# Tuning a nanobody against a DUF2007 domain

The target is a DUF2007 domain-containing protein from Armatimonadota, possibly a single domain of the full protein, and the binder is a 116-residue nanobody. Every structure and binding outcome here comes from computational prediction, not from measurement.

Target: MRWRILGAEERSRIGQFVAVAVAGDDMTATLVRDYLRTHGVAANFPPVTYIFRVIPEGTHIWVHYDDEADALGLLRQLEMEWYTES

Starting nanobody: EVQLVESGGGLVQAGGSLRLSCAASGSLSNFIAVGWYRQAPGKQRVVVASITGSGITGYSNSVKGRFTISRDNAKNTVYLQMNSLKPEDTAVYYCWLLSRSNDFYWGQGTQVTVSS

The predicted pose of the binder on its target:
Amino acid sequence: MRWRILGAEERSRIGQFVAVAVAGDDMTATLVRDYLRTHGVAANFPPVTYIFRVIPEGTHIWVHYDDEADALGLLRQLEMEWYTES
Amino acid sequence: EVQLVESGGGLVQAGGSLRLSCAASGSLSNFIAVGWYRQAPGKQRVVVASITGSGITGYSNSVKGRFTISRDNAKNTVYLQMNSLKPEDTAVYYCWLLSRSNDFYWGQGTQVTVSS
Repeated sequence: MRWRILGAEERSRIGQFVAVAVAGDDMTATLVRDYLRTHGVAANFPPVTYIFRVIPEGTHIWVHYDDEADALGLLRQLEMEWYTES
Repeated sequence: EVQLVESGGGLVQAGGSLRLSCAASGSLSNFIAVGWYRQAPGKQRVVVASITGSGITGYSNSVKGRFTISRDNAKNTVYLQMNSLKPEDTAVYYCWLLSRSNDFYWGQGTQVTVSS
């Protein structure tokens, strides 16, 4: 899959932020982030320095922990759009 | 390959309206999502609006309530109706499309300039 929602055990938390998705390429990551942003959830990529220190694999999308539930709901909608044909 | 051609940009006074069009060379009924980004001078390209294959729309906070994205599948065209324009809306507006094969396409952009 080009991107996926992180499972509960994978949703690491750093400070006020939690990782909610991972994408295998930069353009896909940007679209997933921006889907959240256009639905009222502030979503970001981690700082480059932080990525190199902790999680150098794939592009993770992070949200504020207060937004985690809303973000997961929006990502499930996007997943349906991305993989639904007709 | 899909080609996207934007039109409808121009110079408009603050408070005015413009409608941008994005014509696609392929059918819009089979895409995952289409939308608009904009890039102001000296700034990063940022999302403006998107619409999914099922018709779910999304808007950045800066344009919500003023801009409306829509599509006409028969014409393979996506529209951005821009009302209550502000000088801060001055940018090059880019149409984008995500195909079912996960290919991402950009148009060439159309300039929107909002004068005080």

Residues are numbered sequentially along each chain, not by an antibody scheme.

The starting design lies against two helical stretches of the target. Along the first, the nanobody's Trp96, Phe104 and Trp106 cover target Met27 and Leu31, while framework residues Tyr37 and Val47 meet target Asp34 and Thr38. Along the second, CDR2 hydrogen-bonds to target Glu81, and the nanobody's Ile32, Leu98 and Asn102 gather around target Trp82.

Each round makes one substitution in the parent sequence, the best nanobody so far, and is compared with that parent.

## Round 1: Ser29Phe

Ser29Phe, in CDR1, is predicted to diminish binding sharply. The serine has no lasting contact with the target, and the variant cannot be placed with confidence, so contacts don't explain the loss. A large aromatic ring may disturb the loop's shape.

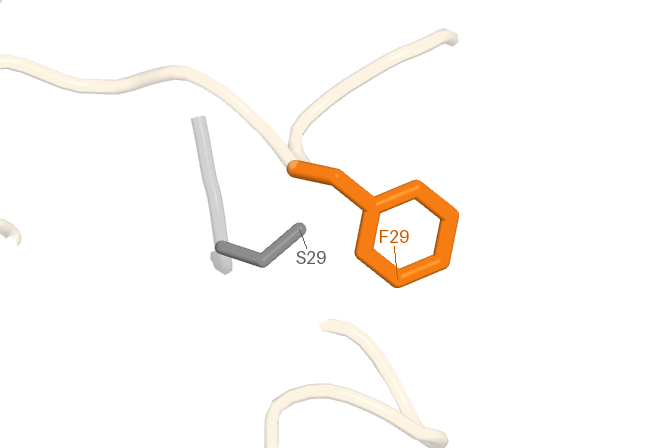
Ser29Phe, with no target residue near enough to draw; close-ups show the old side chain in gray, the new one in orange and target residues in blue. Throughout, dashed lines are the polar contacts of just the one model drawn; a bond that most other predictions lack is treated as absent in the text.

## Round 2: Asn102Asp

Asn102Asp, in CDR3, is predicted to be very harmful. The asparagine rests against target Arg2 and hydrogen-bonds to target Trp82. Aspartate might look like a good partner for the arginine, yet no reliable binding pose emerges. The shape is nearly unchanged, which suggests that the neutral amide, able to both donate and accept hydrogen bonds, is what matters.

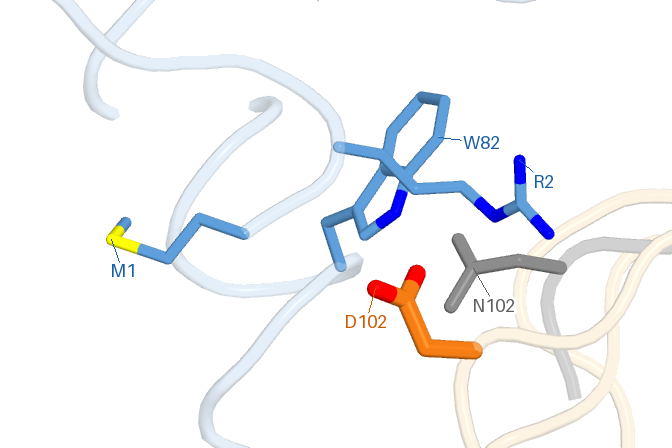
Asn102Asp with target Met1, Arg2 and Trp82.

## Round 3: Thr57Leu

Thr57Leu, in CDR2, is predicted to be harmless, though it offers no gain. Both residues hydrogen-bond to target His39 through their own backbone, which probably explains why the side chain can change. The parent sequence keeps threonine.

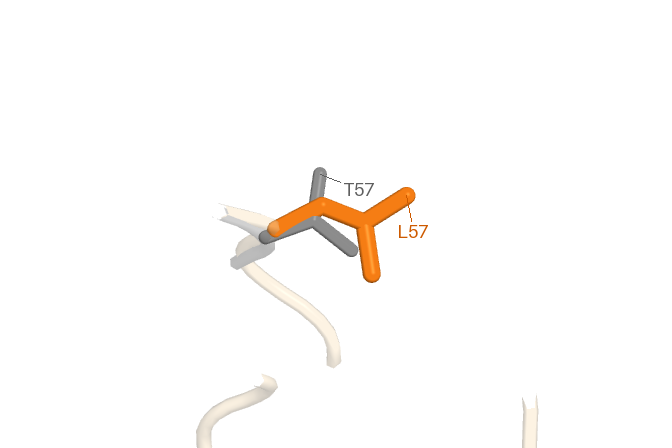
Thr57Leu, with no target residue close enough to appear.

## Round 4: Ser50His

Binding is predicted to diminish with Ser50His. This CDR2 serine only grazes target Thr38, and with histidine the nanobody's placement becomes uncertain. A light contact need not mean spare room: the ring may be too bulky beside the target helix.

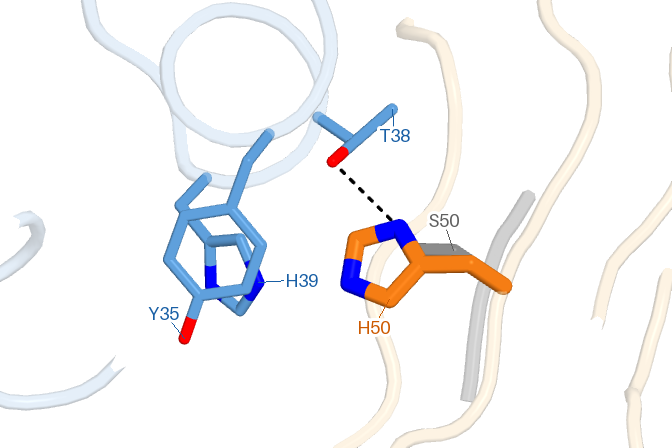
Ser50His with target Tyr35, Thr38 and His39.

## Round 5: Asn102Pro

Asn102Pro is predicted to diminish binding greatly. There is no dependable modelled complex to set against asparagine's contacts with target Arg2 and Trp82. Proline constrains the backbone and, like aspartate, lacks the side-chain amide, so the same missing group could underlie both results.

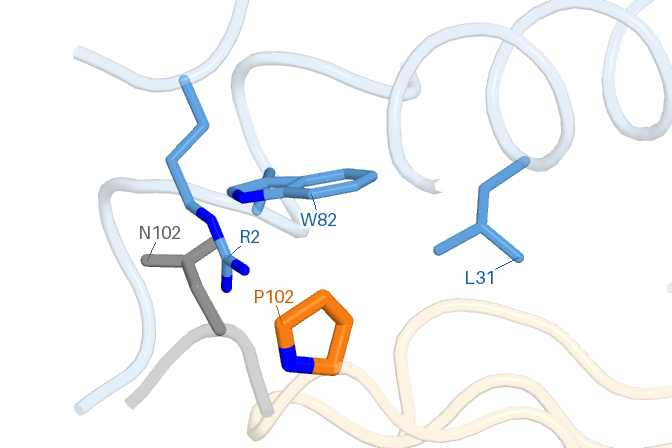
Asn102Pro with target Arg2, Leu31 and Trp82.

## Round 6: Ile32Leu

Ile32Leu, in CDR1, is predicted to do serious harm. Isoleucine nestles against target Trp82, whereas the leucine variant has no well-defined position on the target. The two side chains are equally large and similarly hydrophobic, but they branch at different carbons, so the fit against the tryptophan seems to depend on exact shape.

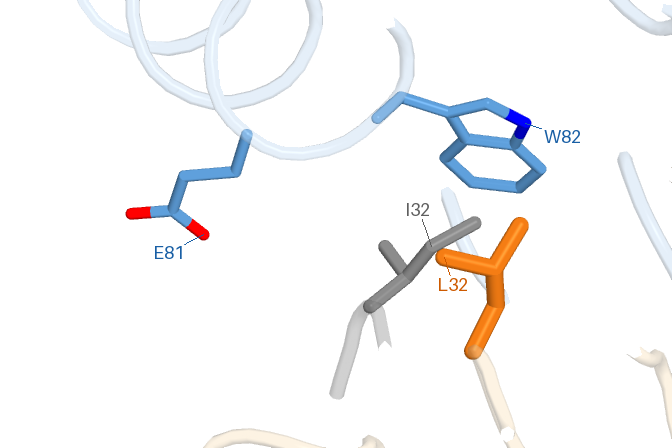
Ile32Leu with target Glu81 and Trp82.

## Round 7: Arg100Ile

Arg100Ile, in CDR3, is predicted to be harmful. The arginine merely brushes Thr84, Glu85 and Ser86 in the target's C-terminal tail, yet the pose becomes doubtful without it. Such faint contacts explain little, although a positive charge plausibly suits this acidic end of the target better than a hydrocarbon does.

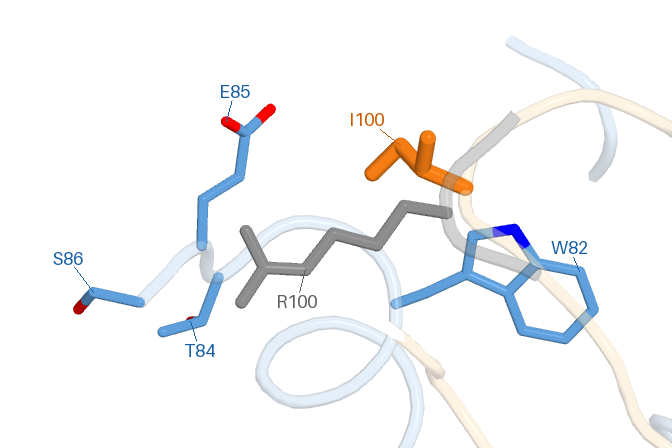
Arg100Ile, overlaid on the parent's pose, with target Trp82, Thr84, Glu85 and Ser86.

## Round 8: Gly53Asp

A steep drop in binding is predicted for Gly53Asp. The CDR2 glycine lies just within reach of target Glu81, and the variant finds no convincing arrangement. Aspartate would bring one negative charge close to another, and it may also strain a turn that relies on glycine's flexibility.

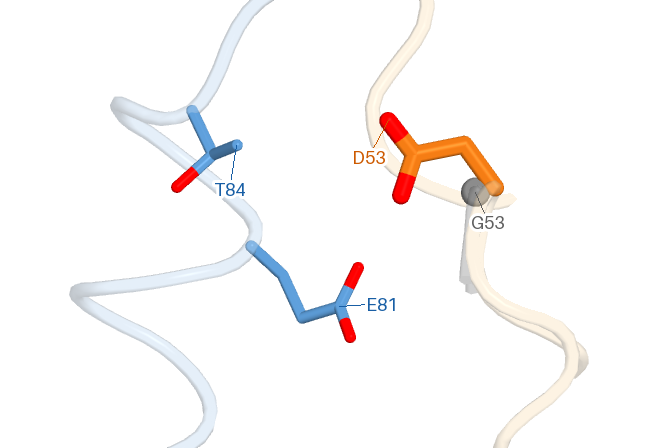
Gly53Asp, superposed on the parent's pose, with target Glu81 and Thr84.

## Round 9: Asn102Phe

Asn102Phe is predicted to be highly harmful. An aromatic ring could in principle stack with target Arg2 or Trp82, but no trustworthy pose results. An acid, a proline and an aromatic residue have now all fared badly here, pointing to a need for asparagine's compact amide and its hydrogen bond to the tryptophan.

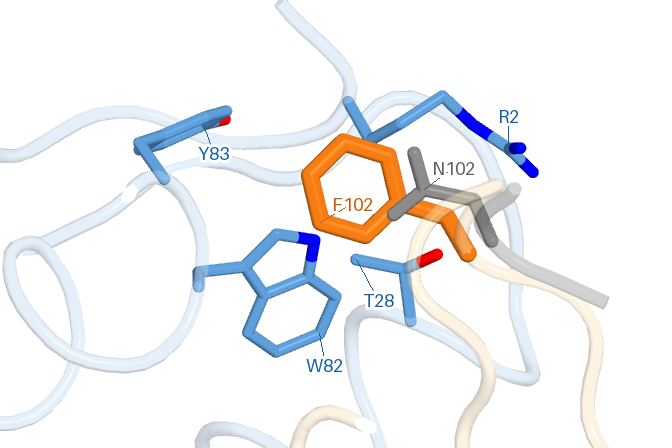
Asn102Phe, placed on the parent's pose, with target Arg2, Thr28, Trp82 and Tyr83.

## Round 10: Ser54Arg

Ser54Arg, in CDR2, is predicted to boost binding. Serine hydrogen-bonds to target Glu81 through both its backbone and its side chain. Arginine keeps the backbone bond, lies along the glutamate and forms a salt bridge with it. It also reaches further across the target, hydrogen-bonding to Thr84 and to the backbone of Met80 and Glu85, and resting against Ser86.

The chemistry seems well matched. The end of a helix exposes backbone carbonyls, and arginine offers them several hydrogen-bond donors on a long, positively charged arm. Elsewhere in the nanobody, Ile56 now leans on target Glu81, and Arg100 gains a hydrogen bond to the backbone of target Trp82. This variant becomes the parent sequence.

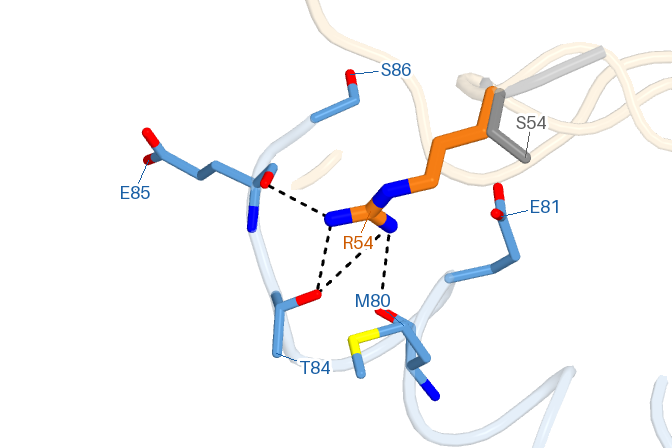
Ser54Arg with target Met80, Glu81, Thr84, Glu85 and Ser86.

## Round 11: Arg100Leu

Arg100Leu is predicted to diminish binding severely. In the new parent, Arg100 hydrogen-bonds to the backbone of target Glu81, Trp82 and Thr84 and lies against target Glu85. Leucine's side chain cannot make those bonds, and the modelled complex becomes unreliable. The loss is larger than with isoleucine in round 7, perhaps because the arginine is now more engaged.

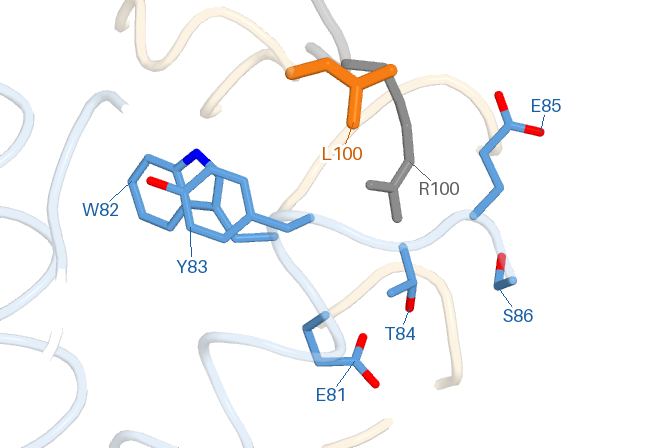
Arg100Leu, overlaid on the parent's pose, with target residues Glu81 through Ser86.

## Round 12: Thr52Arg

Thr52Arg, in CDR2, is predicted to be very harmful. Threonine sits against target Glu81 and hydrogen-bonds to it, while the arginine variant has no secure placement. Charge alone would favor arginine, so size is the likelier problem: a long side chain may not fit where a short one already reaches its partner.

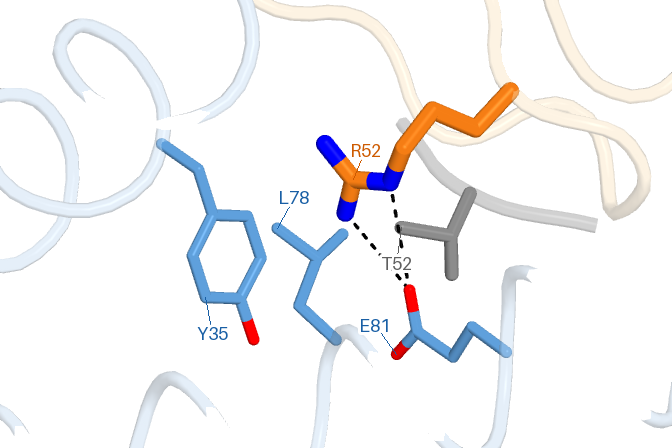
Thr52Arg with target Tyr35, Leu78 and Glu81.

## Round 13: Arg100Met

For Arg100Met, the prediction is a large loss of binding. Methionine is long and flexible like arginine, but it has no charge and no donors for the backbone of the target's tail, and its pose is left unresolved. Together with isoleucine and leucine, it suggests that the value of Arg100 lies in its charged tip.

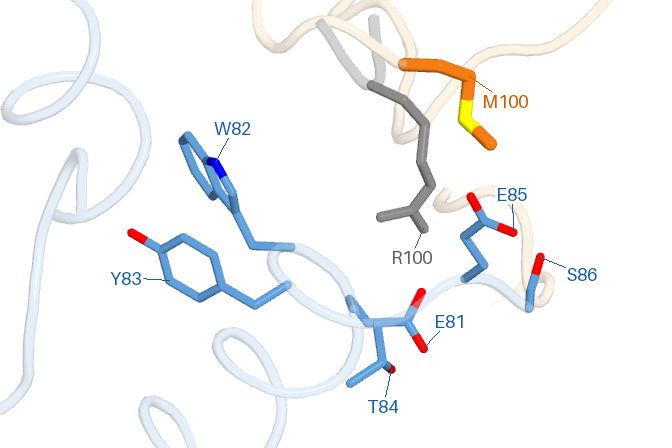
Arg100Met, superposed on the parent's pose, with target residues Glu81 through Ser86.

## Round 14: Gly58Ser

Gly58Ser, in CDR2, is predicted to diminish binding heavily. Glycine makes only glancing contact with target Thr38 and His39, and adding serine leaves the binding mode in doubt. The nanobody residues on either side both hydrogen-bond to the target through their backbone, so even a small side chain may upset this close approach.

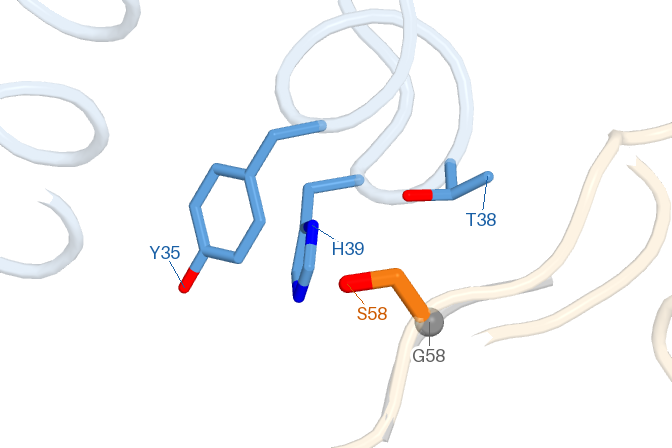
Gly58Ser, placed on the parent's pose, with target Tyr35, Thr38 and His39.

## Round 15: Phe104Tyr

Phe104Tyr, in CDR3, is predicted to be helpful. Phenylalanine covers target Met27 and Leu31, and tyrosine preserves both contacts while adding a hydrogen bond to target Thr28. The gain probably comes from keeping the ring on the hydrophobic patch and giving a polar neighbor at its edge a partner. Tyr104 joins Arg54 in the parent sequence.

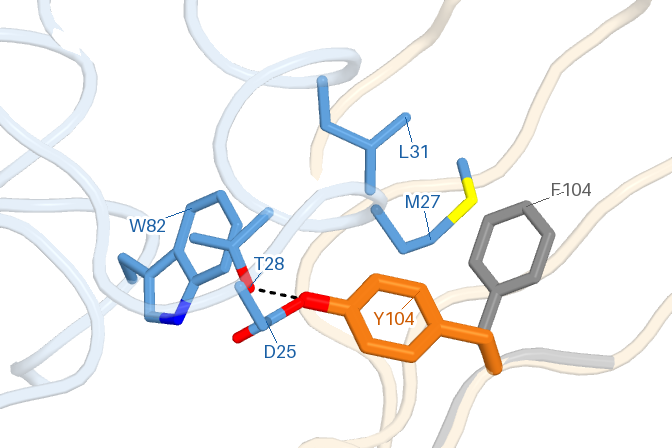
Phe104Tyr with target Asp25, Met27, Thr28, Leu31 and Trp82.

## Round 16: Tyr59Asn

Tyr59Asn, in CDR2, is predicted to be strongly harmful. Tyrosine and asparagine make the same backbone-to-backbone hydrogen bond with target Thr38, so the contacts don't account for the difference. The ring may support the nanobody's own structure. Set beside round 3, this cautions against assuming that a residue binding through its backbone can take any side chain.

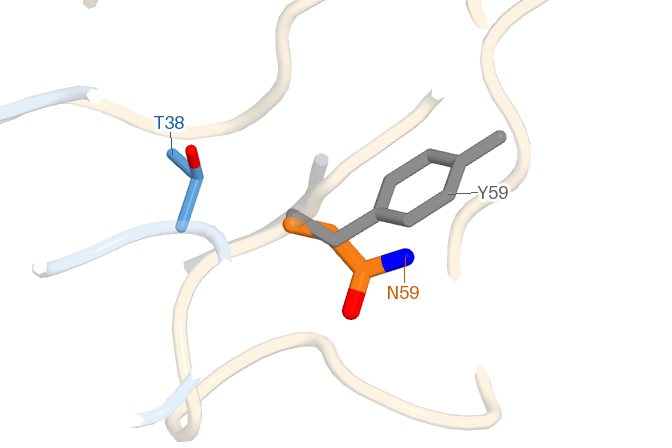
Tyr59Asn with target Thr38.

## The final design

The best design is the one from round 15, carrying Ser54Arg/Phe104Tyr. It is predicted to bind far better than the starting nanobody, and its interface is modelled with confidence.

Final nanobody: EVQLVESGGGLVQAGGSLRLSCAASGSLSNFIAVGWYRQAPGKQRVVVASITGRGITGYSNSVKGRFTISRDNAKNTVYLQMNSLKPEDTAVYYCWLLSRSNDYYWGQGTQVTVSS

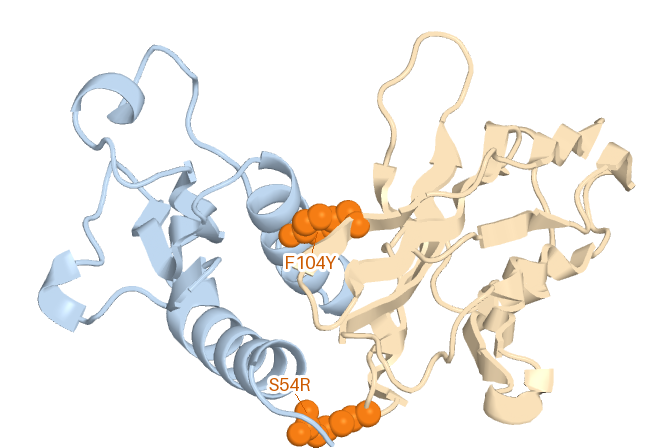
The final complex, with the target in pale blue, the nanobody in pale orange and the side chains that differ from the start as orange spheres.

## What this target wants

Around target Glu81 and the tail beyond it, the predictions favor long, positively charged hydrogen-bond donors. Arginine at nanobody positions 54 and 100 supplies these, engaging the target's exposed backbone as well as its glutamates. Closer in, they favor short residues, with threonine at 52 and glycine at 53.

On the patch formed by target Met27 and Leu31, they favor tyrosine at nanobody position 104, whose hydroxyl can reach target Thr28. Around target Trp82, they favor the branching of isoleucine at 32 and the neutral amide of asparagine at 102. The nanobody's Tyr37, Val47, Trp96, Leu98 and Trp106 also carry the modelled interface, though none was varied.

Near target Thr38 and His39, the predictions favor keeping the nanobody's Ser50 and Gly58 small and retaining Tyr59, while position 57 tolerates leucine. They weigh against a hydrophobic residue at 100, an acid at 53 or 102, and added bulk at 29, 50, 52 or 58, even where the existing residue has little or no contact with the target. The substitutions they favor preserve an existing contact and extend it to polar groups nearby.